Designing an antibody Fv against a bacterial YlxR domain-containing protein

A loop aspartate, just ahead of a helix, is the most distinctive residue of this site on the target, a bacterial YlxR domain-containing protein. All structures and binding effects here are predictions from computer-built interfaces, and none is measured.

Target sequence: MPSVITRTCCACGAKLPQAEMRRISTKNGGNPNIDSGRKGAGRGAYLCFDAACVSKALQRKSLERALKLQNPLSNEFKNALRNAQ

Starting Fv: VH: DVQLQESGPSLVKPSQTLSLTCSVTGDSARRFALSWIRKFPGNRLEYMGYVKGEGKNYYNPSLKSRISITRDTSKNQYYLDLNSVTTEDTATYYCANRDFKYWGQGTLVTVSA VL: DIVLTQSPATLSVTPGNSVSLSCRASQSVDDGLHWYQQKSHESPRLLIKFADLLQSGIPSRFSGSGSGTDFTLSINSVETEDFGMYFCQQYSSKPYTFGGGTKLEIK

Predicted structure:
């Protein structure tokens, strides 16, 4: 039987199927990417699509912590995430 | 694009259960919470709750003991059940998706003896 | 619950003039605020997410500003199609709450 992979939202802590969450990835703590194809190598973090979870993650620096980023998120990436579909 | 349409009875008697359906068409609606919102006479809006994924729920505490929001994945439909209604539950009911970008047309439900 | 107070309750304006609508939160909501327009017999229309992010398809005469507790929706050169109700909504803290609305009407 195929199993459904679940992940925890780094903002709200909800456990949901991986396919229902946004993956954000980094290589070696460098600049992160919104990994729409889920093919990116490296460390990943998962986030619900909802704006409330995006807002909380940015406010609480949830992505910096989960991805062990070397630098704070850029304003450019923050805006890309706020505008992501 | 996402299209939403509410349906259900327009008149419900006190103490009964108000049951509404939100029919959804379009890609990716499941990825976002499907929310129910109501607008009372006098233009006051109240967020009721959501469902996302395979049944992750949130309910406004003011409604917690009375509200259920569910999904039928085979029909791409979402349901609102509000138990034990009173005349104070008279409102226009909306479903909304994708961070409130898409709303149904709204349906007026009157609770009257 | 976070209370959102919108002012003024009613705003009369001659088309072509500019207006600002206020939304004040009882505690900080950071940038977690949406703005909506609702015309008679229509569903709410999302104008702005995250306090200042104008949504696609919304005219550029609309803009949003503010963070924390004080937020403003601005409409430059109001057009006749802009008359109706305007609501703010916070989603920083559950339960999500709406303001009481501002009615924009023709002077």
């Amino acid at each position: 039987m195929p199993s459904v992979i679940t992940r925890t939202c780094c903002a709200c802590g909800a456990k949901l199927p991986q396919a229902e969450m946004r993956r954000i990835s980094t290589k070696n703590g460098g600049n992160p990417n919104i990994d729409s194809g889920r093919k990116g190598a490296g460390r990943g973090a998962y986030l619900c699509f909802d704006a409330a979870c995006v807002s909380k993650a940015l406010q609480r620096k949830s992505l910096e912590r989960a991805l062990k980023l070397q630098n704070p998120l850029s304003n450019e990436f923050k805006n890309a995430l706020r505008n992501a579909q | 694009d996402v299209q939403l349409q509410e349906s259900g009875p327009s008149l419900v008697k006190p103490s009964q259960t108000l049951s509404l359906t939100c029919s959804v068409t379009g890609d990716s609606a499941r990825r976002f919470a499907l929310s129910w919102i109501r607008k009372f006479p006098g233009n006051r809006l109240e967020y009721m709750g959501y469902v996302k994924g395979e049944g992750k729920n949130y309910y406004n505490p003011s409604l917690k003991s009375r509200i259920s929001i569910t999904r039928d994945t085979s029909k791409n439909q979402y349901y609102l059940d509000l138990n034990s209604v009173t005349t104070e539950d008279t409102a226009t009911y909306y479903c909304a998706n994708r961070d409130f970008k898409y709303w149904g047309q709204g349906t007026l439900v009157t609770v009257s003896a | 619950d976070i209370v959102l107070t919108q002012s003024p309750a009613t705003l009369s304006v001659t088309p072509g003039n500019s207006v600002s609508l206020s939304c004040r939160a009882s505690q900080s909501v950071d940038d977690g605020l949406h703005w909506y327009q609702q015309k008679s017999h229509e569903s709410p229309r999302l104008l702005i997410k995250f306090a200042d992010l104008l949504q696609s398809g919304i005219p550029s005469r609309f803009s949003g500003s503010g963070s924390g507790t004080d937020f403003t929706l601005s409409i430059n050169s109001v057009e006749t199609e802009d008359f109706g109700m305007y609501f703010c909504q916070q989603y920083s803290s559950k339960p999500y709450t709406f303001g009481g609305g501002t009615k924009l009407e023709i002077k």

That aspartate is target Asp50. Numbering runs sequentially along each chain and follows no antibody scheme. Each candidate is made from, and compared with, the best design so far, called the incumbent.

1. For this binder, heavy-chain E54V is predicted to hinder binding severely. Glu54 in CDR-H2 lies near the like-charged target Glu20, so removing its charge might seem useful. With valine, however, no reliable pose emerges, leaving no contacts to explain the loss.

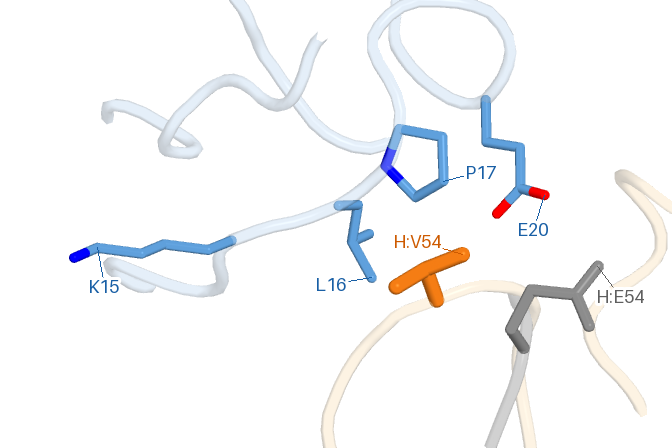
Heavy-chain E54V, overlaid on the earlier pose near target Lys15, Leu16, Pro17 and Glu20, with the old side chain gray, the new one orange and target residues blue. Dashes in these pictures mark polar contacts in a single prediction; the discussion ignores those that don't recur across predictions.

2. With heavy-chain R30K, the modelled hold on the target loosens greatly. Arg30 in CDR-H1 only grazes target Glu20, and lysine finds no lasting partner. Some contacts form elsewhere, while heavy-chain Arg31, Ala33 and Lys56 lose theirs with target Phe49, Asp50 and Leu16. The local change alone hardly explains so large a drop.

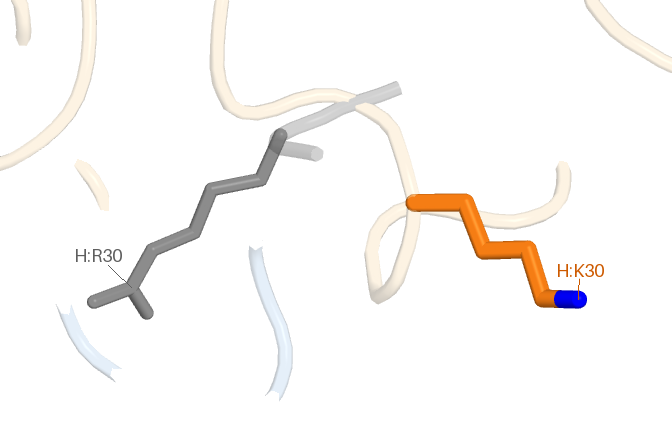
Heavy-chain R30K, with the old binder overlaid on the new pose and no target residue close enough to draw.

3. The modelled interface after light-chain D30F+G32A is plausibly more stable. In CDR-L1, Phe30 gives up the aspartate's hydrogen bond to target Gln59 but still packs against it, while position 32 still skims target Ser55. Elsewhere, heavy-chain Arg71 gains a salt bridge to target Glu20, and heavy-chain Asp99 moves off the like-charged target Asp50. Neither mutation can be credited alone, and both are carried forward.

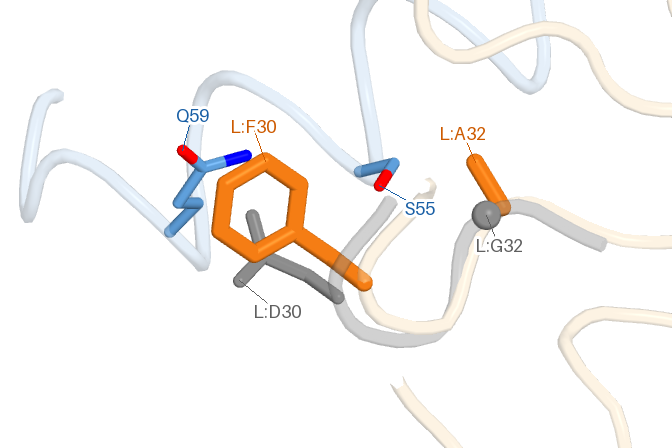
Light-chain D30F+G32A beside target Ser55 and Gln59.

4. Predicted affinity following heavy-chain K52R turns out essentially unchanged. Arginine preserves this CDR-H2 position's salt bridge to target Asp50, although packing on target Leu16 and the bridge from heavy-chain Arg71 disappear. Either positive side chain seems to serve, and the incumbent keeps lysine.

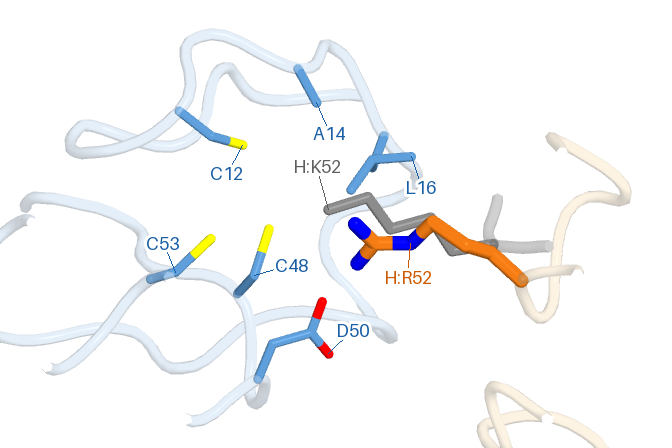
Heavy-chain K52R near target Leu16, Cys48 and Asp50.

5. Against the incumbent, heavy-chain E54L plus light-chain Y91T is predicted to give a poorer binder. Leu54 replaces the repulsion from target Glu20 with packing on target Pro17. In CDR-L3, however, Thr91 scarcely reaches target Ala51 and Ala52, which the tyrosine covers. Losing that ring may be costly, but either mutation could be responsible.

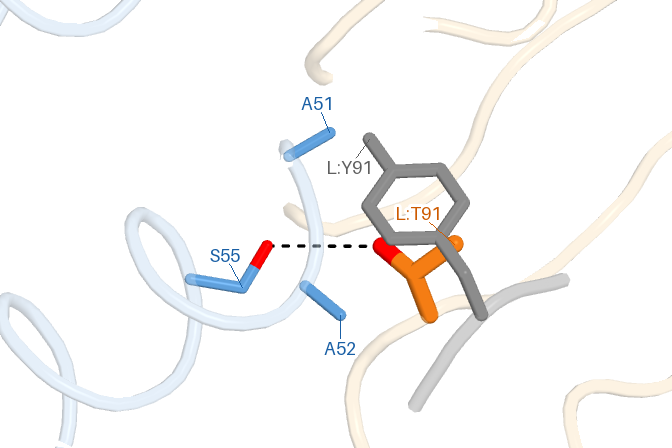
Light-chain Y91T beside target Ala51, Ala52 and Ser55.

6. The computed affinity conferred by heavy-chain K52L trails that of the incumbent by far. Leucine keeps the packing on target Leu16 but cannot pair with target Asp50. Heavy-chain Arg71 also loses its bridge, but that happens harmlessly in candidate 4, so the missing charge at position 52 is the likelier cause.

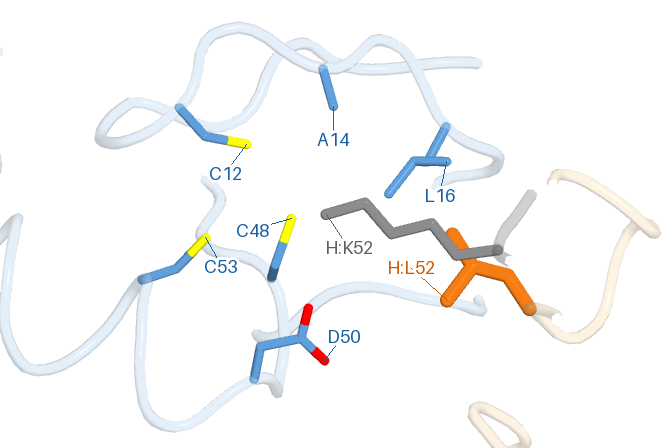
Heavy-chain K52L near target Leu16, Cys48 and Asp50.

7. Heavy-chain K52R+R98K is expected to hinder binding. Arg52 again bridges to target Asp50, and Lys98 in CDR-H3 packs on target Phe49 as well as the Asp50 that arginine touches. Since K52R alone is neutral, suspicion falls on R98K or the combination, though the contacts offer no clear reason.

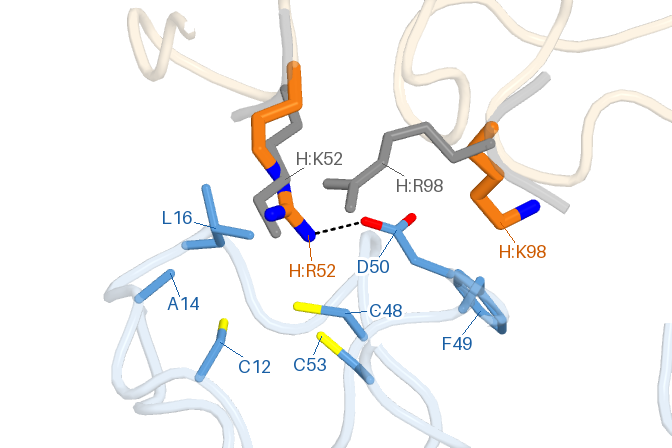
Heavy-chain K52R+R98K around target Cys48, Phe49 and Asp50.

8. With light-chain A32Q+L53Q, the predicted hold loosens sharply. In the incumbent, Ala32 lies at the edge of target Ser55, and Leu53 in CDR-L2 rests on target Arg82 and Asn83. The candidate has no dependable pose, so crowding at position 32 and lost nonpolar packing at 53 remain conjectures.

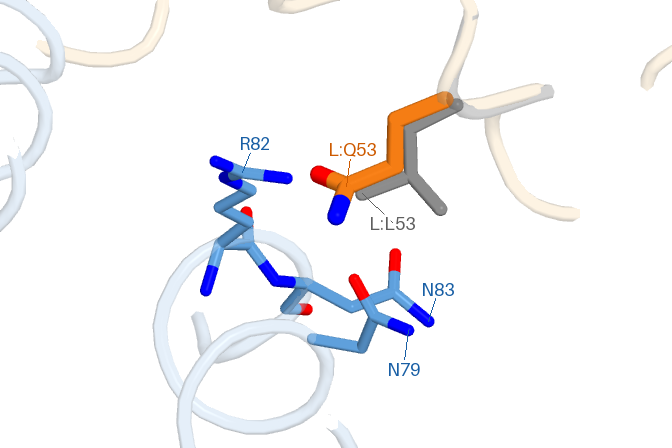
Light-chain L53Q, overlaid on the earlier pose near target Asn79, Arg82 and Asn83.

9. After heavy-chain D99N plus light-chain S92D, the computed interface is plausibly more stable. Heavy-chain position 99 only brushes target Ala51, before and after. In CDR-L3, a faint serine contact with target Lys56 becomes a salt bridge and a backbone hydrogen bond, and Asp92 also bonds to target Gln59. This network is the likely benefit, although S92D is not tested alone. Both mutations join the incumbent.

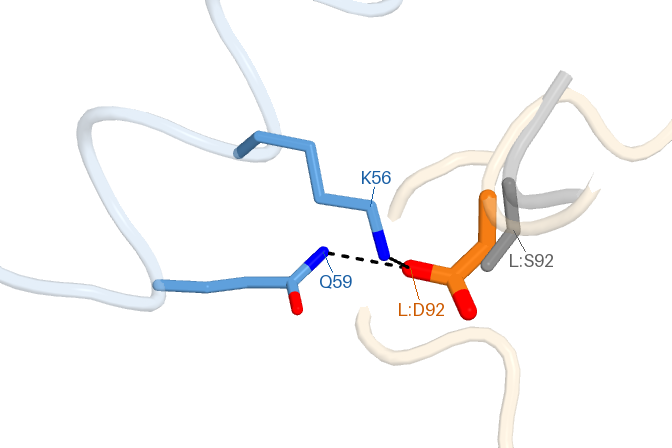
Light-chain S92D beside target Lys56 and Gln59.

10. Modelled affinity following heavy-chain R30S plus light-chain F30Y turns out about the same. Serine largely gives up the arginine's packing on target Glu20, tyrosine meets target Gln59 as phenylalanine does, and light-chain Asp31 loses its hydrogen bond to target Ser55. The incumbent stays. Heavy-chain Arg30 appears dispensable here, which makes candidate 2 harder to explain.

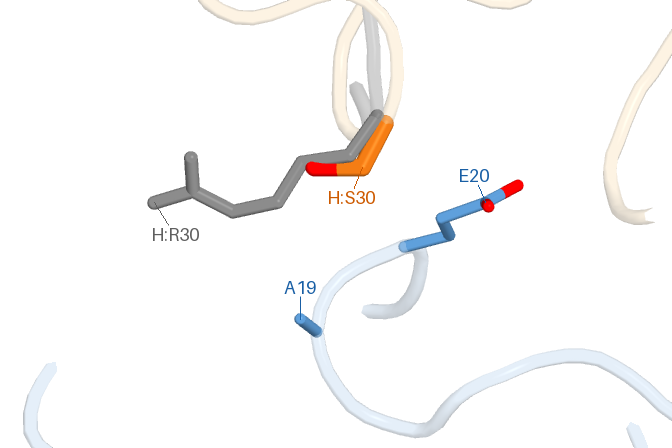
Heavy-chain R30S near target Ala19 and Glu20.

11. Heavy-chain G53S+K56I is predicted to leave the binder about as good as the incumbent. Two marginal CDR-H2 contacts become definite: Ser53 hydrogen-bonds to target Glu20, and Ile56 packs on target Leu16. Added contacts need not bring a net gain, and neither mutation is retained.

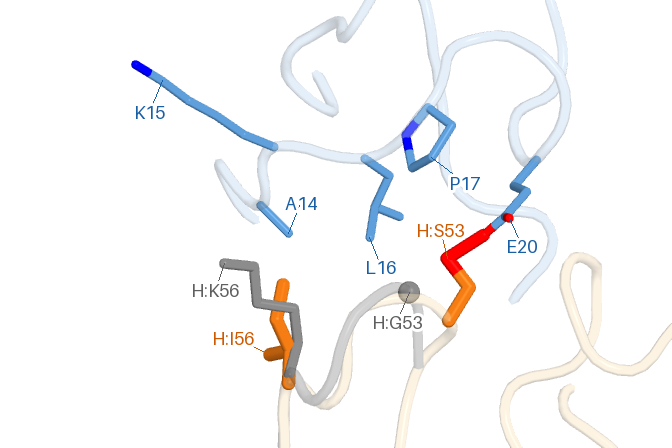
Heavy-chain G53S+K56I near target Lys15, Leu16 and Glu20.

12. The expected affinity conferred by light-chain F30L+D92Y trails the incumbent's. Leu30 extends its packing from target Gln59 to Ser55 and Lys56, but Tyr92 merely leans on target Lys56, without the aspartate's polar bonds. The pose shifts, and heavy-chain Lys52 and Arg71 lose their salt bridges. Packing seems a poor replacement for these charge pairs, though the two mutations are not separated.

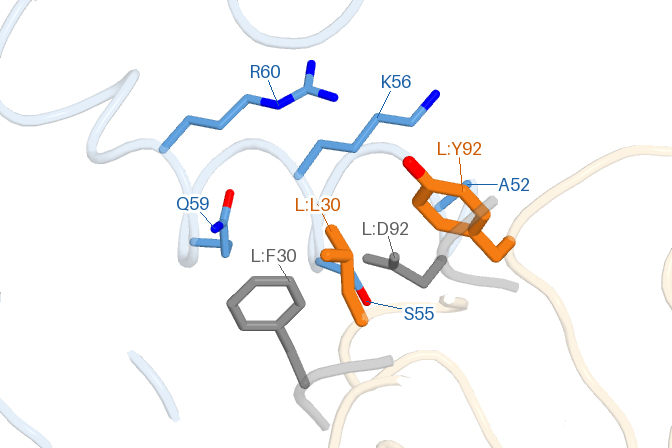
Light-chain F30L+D92Y beside target Ser55, Lys56 and Gln59.

13. Light-chain F30Y+D31E is predicted to be binding-neutral. Tyr30 again packs on target Gln59. The longer Glu31 loses the aspartate's hydrogen bond to target Ser55 and salt bridge to target Arg82, suggesting that these bonds contribute little overall. The incumbent is kept.

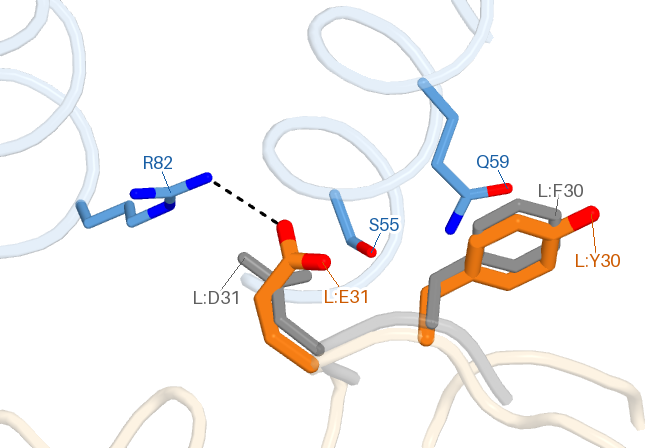
Light-chain F30Y+D31E near target Ser55, Gln59 and Arg82.

14. With heavy-chain K52M plus light-chain D92N, the computed hold loosens. Met52 packs on target Leu16 in place of Cys48 and forfeits the bridge to target Asp50. Asn92 keeps the hydrogen bond to target Gln59 but loses both bonds to target Lys56. The decline fits candidates 6 and 12, although the cost cannot be divided between the two lost charges.

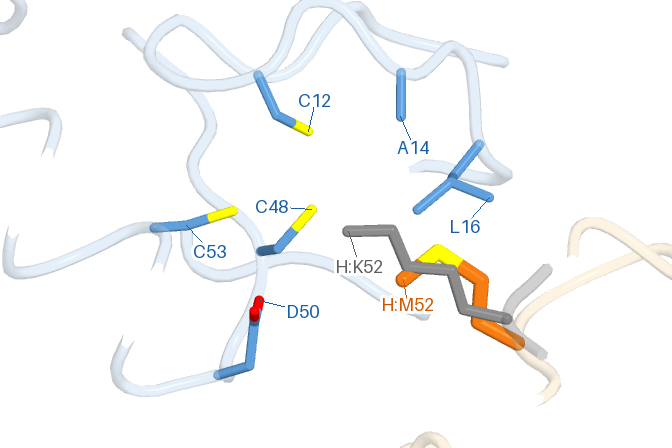
Heavy-chain K52M near target Leu16, Cys48 and Asp50.

15. The predicted interface after light-chain Y91F is plausibly more stable. Both rings pack on target Ala51 and Ala52, so the contacts do not explain the gain. One inference is that these methyl groups suit a ring with no hydroxyl to bury. Phe91 is carried forward.

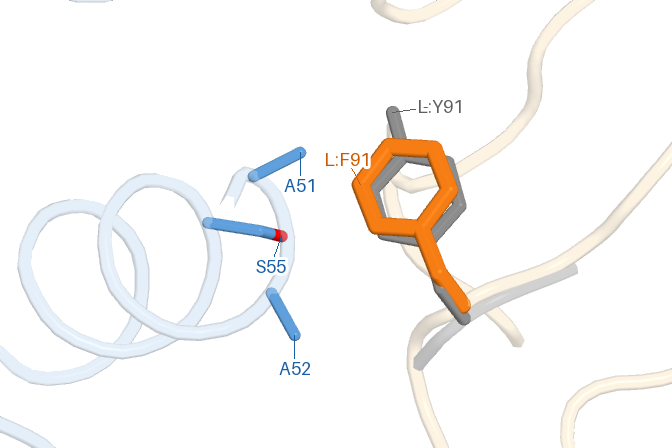
Light-chain Y91F beside target Ala51, Ala52 and Ser55.

16. Computed affinity following heavy-chain F32G plus light-chain Q55E turns out higher. In the incumbent, heavy-chain Phe32 has no persistent target contact, whereas glycine lightly touches target Glu20, Phe49 and Asp50. Neighboring Ala33 regains a backbone hydrogen bond to target Asp50, perhaps because CDR-H1 can settle closer. Light-chain position 55 loses its faint contact with target Asn83. The credit remains shared, and both mutations are kept.

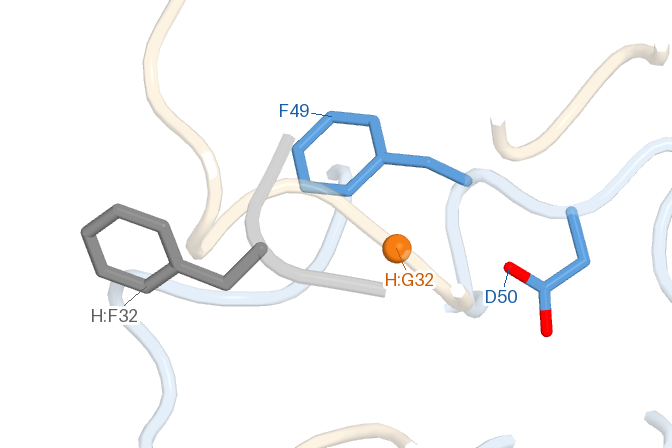
Heavy-chain F32G near target Phe49 and Asp50, with the old binder overlaid on the new pose.

17. Against the incumbent, light-chain D31I is predicted to leave binding much as it is. Isoleucine loses the bonds to target Ser55 and Arg82, and light-chain Asp92 loses its bond to target Gln59. Light-chain Asp52 now bridges to target Arg82 and light-chain Phe50 gains a backbone bond to it, which may compensate. Asp31 stays.

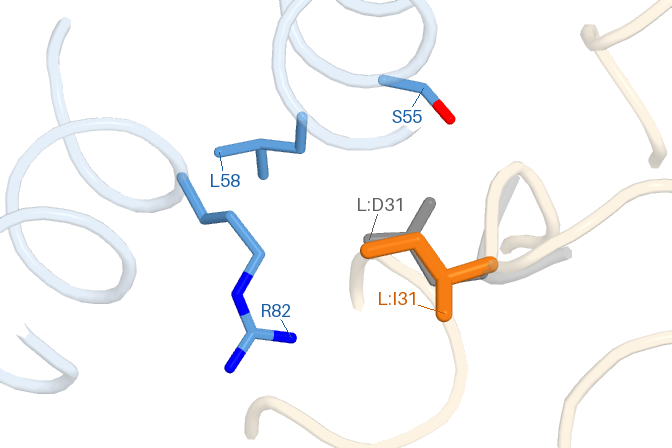
Light-chain D31I near target Ser55, Leu58 and Arg82.

The best design overall is candidate 16, carrying heavy-chain F32G+D99N and light-chain D30F+G32A+Q55E+Y91F+S92D. It is predicted to bind far better than the starting Fv, with a confidently modelled interface.

Final Fv: VH: DVQLQESGPSLVKPSQTLSLTCSVTGDSARRGALSWIRKFPGNRLEYMGYVKGEGKNYYNPSLKSRISITRDTSKNQYYLDLNSVTTEDTATYYCANRNFKYWGQGTLVTVSA VL: DIVLTQSPATLSVTPGNSVSLSCRASQSVFDALHWYQQKSHESPRLLIKFADLLESGIPSRFSGSGSGTDFTLSINSVETEDFGMYFCQQFDSKPYTFGGGTKLEIK

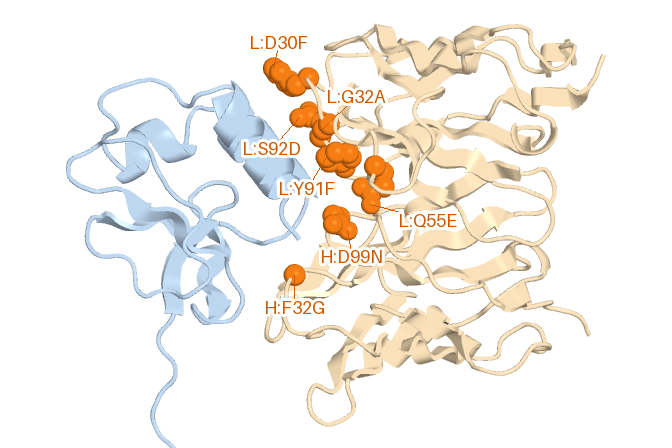
The final complex, with the target pale blue, the binder pale orange and side chains that differ from the start as orange spheres.

The predictions favor complementary charges around a patch of aromatic packing. Target Asp50 is best met by lysine or arginine at heavy-chain 52, and target Lys56 by aspartate at light-chain 92. Between them, target Ala51 and Ala52 suit phenylalanine at light-chain 91. Light-chain Phe50 and Leu53 pack around target Arg82, while phenylalanine or tyrosine at light-chain 30 covers target Gln59. The best design also has small residues at position 32 of both chains, and keeps heavy-chain Arg98 against target Phe49 and Ala51. Light-chain 31 and heavy-chain 53 and 56 appear more tolerant.

The predictions disfavor uncharged residues at heavy-chain 52, valine at heavy-chain 54 and lysine at heavy-chain 30. On evidence from paired mutations only, they also discourage removing the charge at light-chain 92 or the ring at light-chain 91, placing lysine at heavy-chain 98, and putting glutamines at light-chain 32 and 53 together.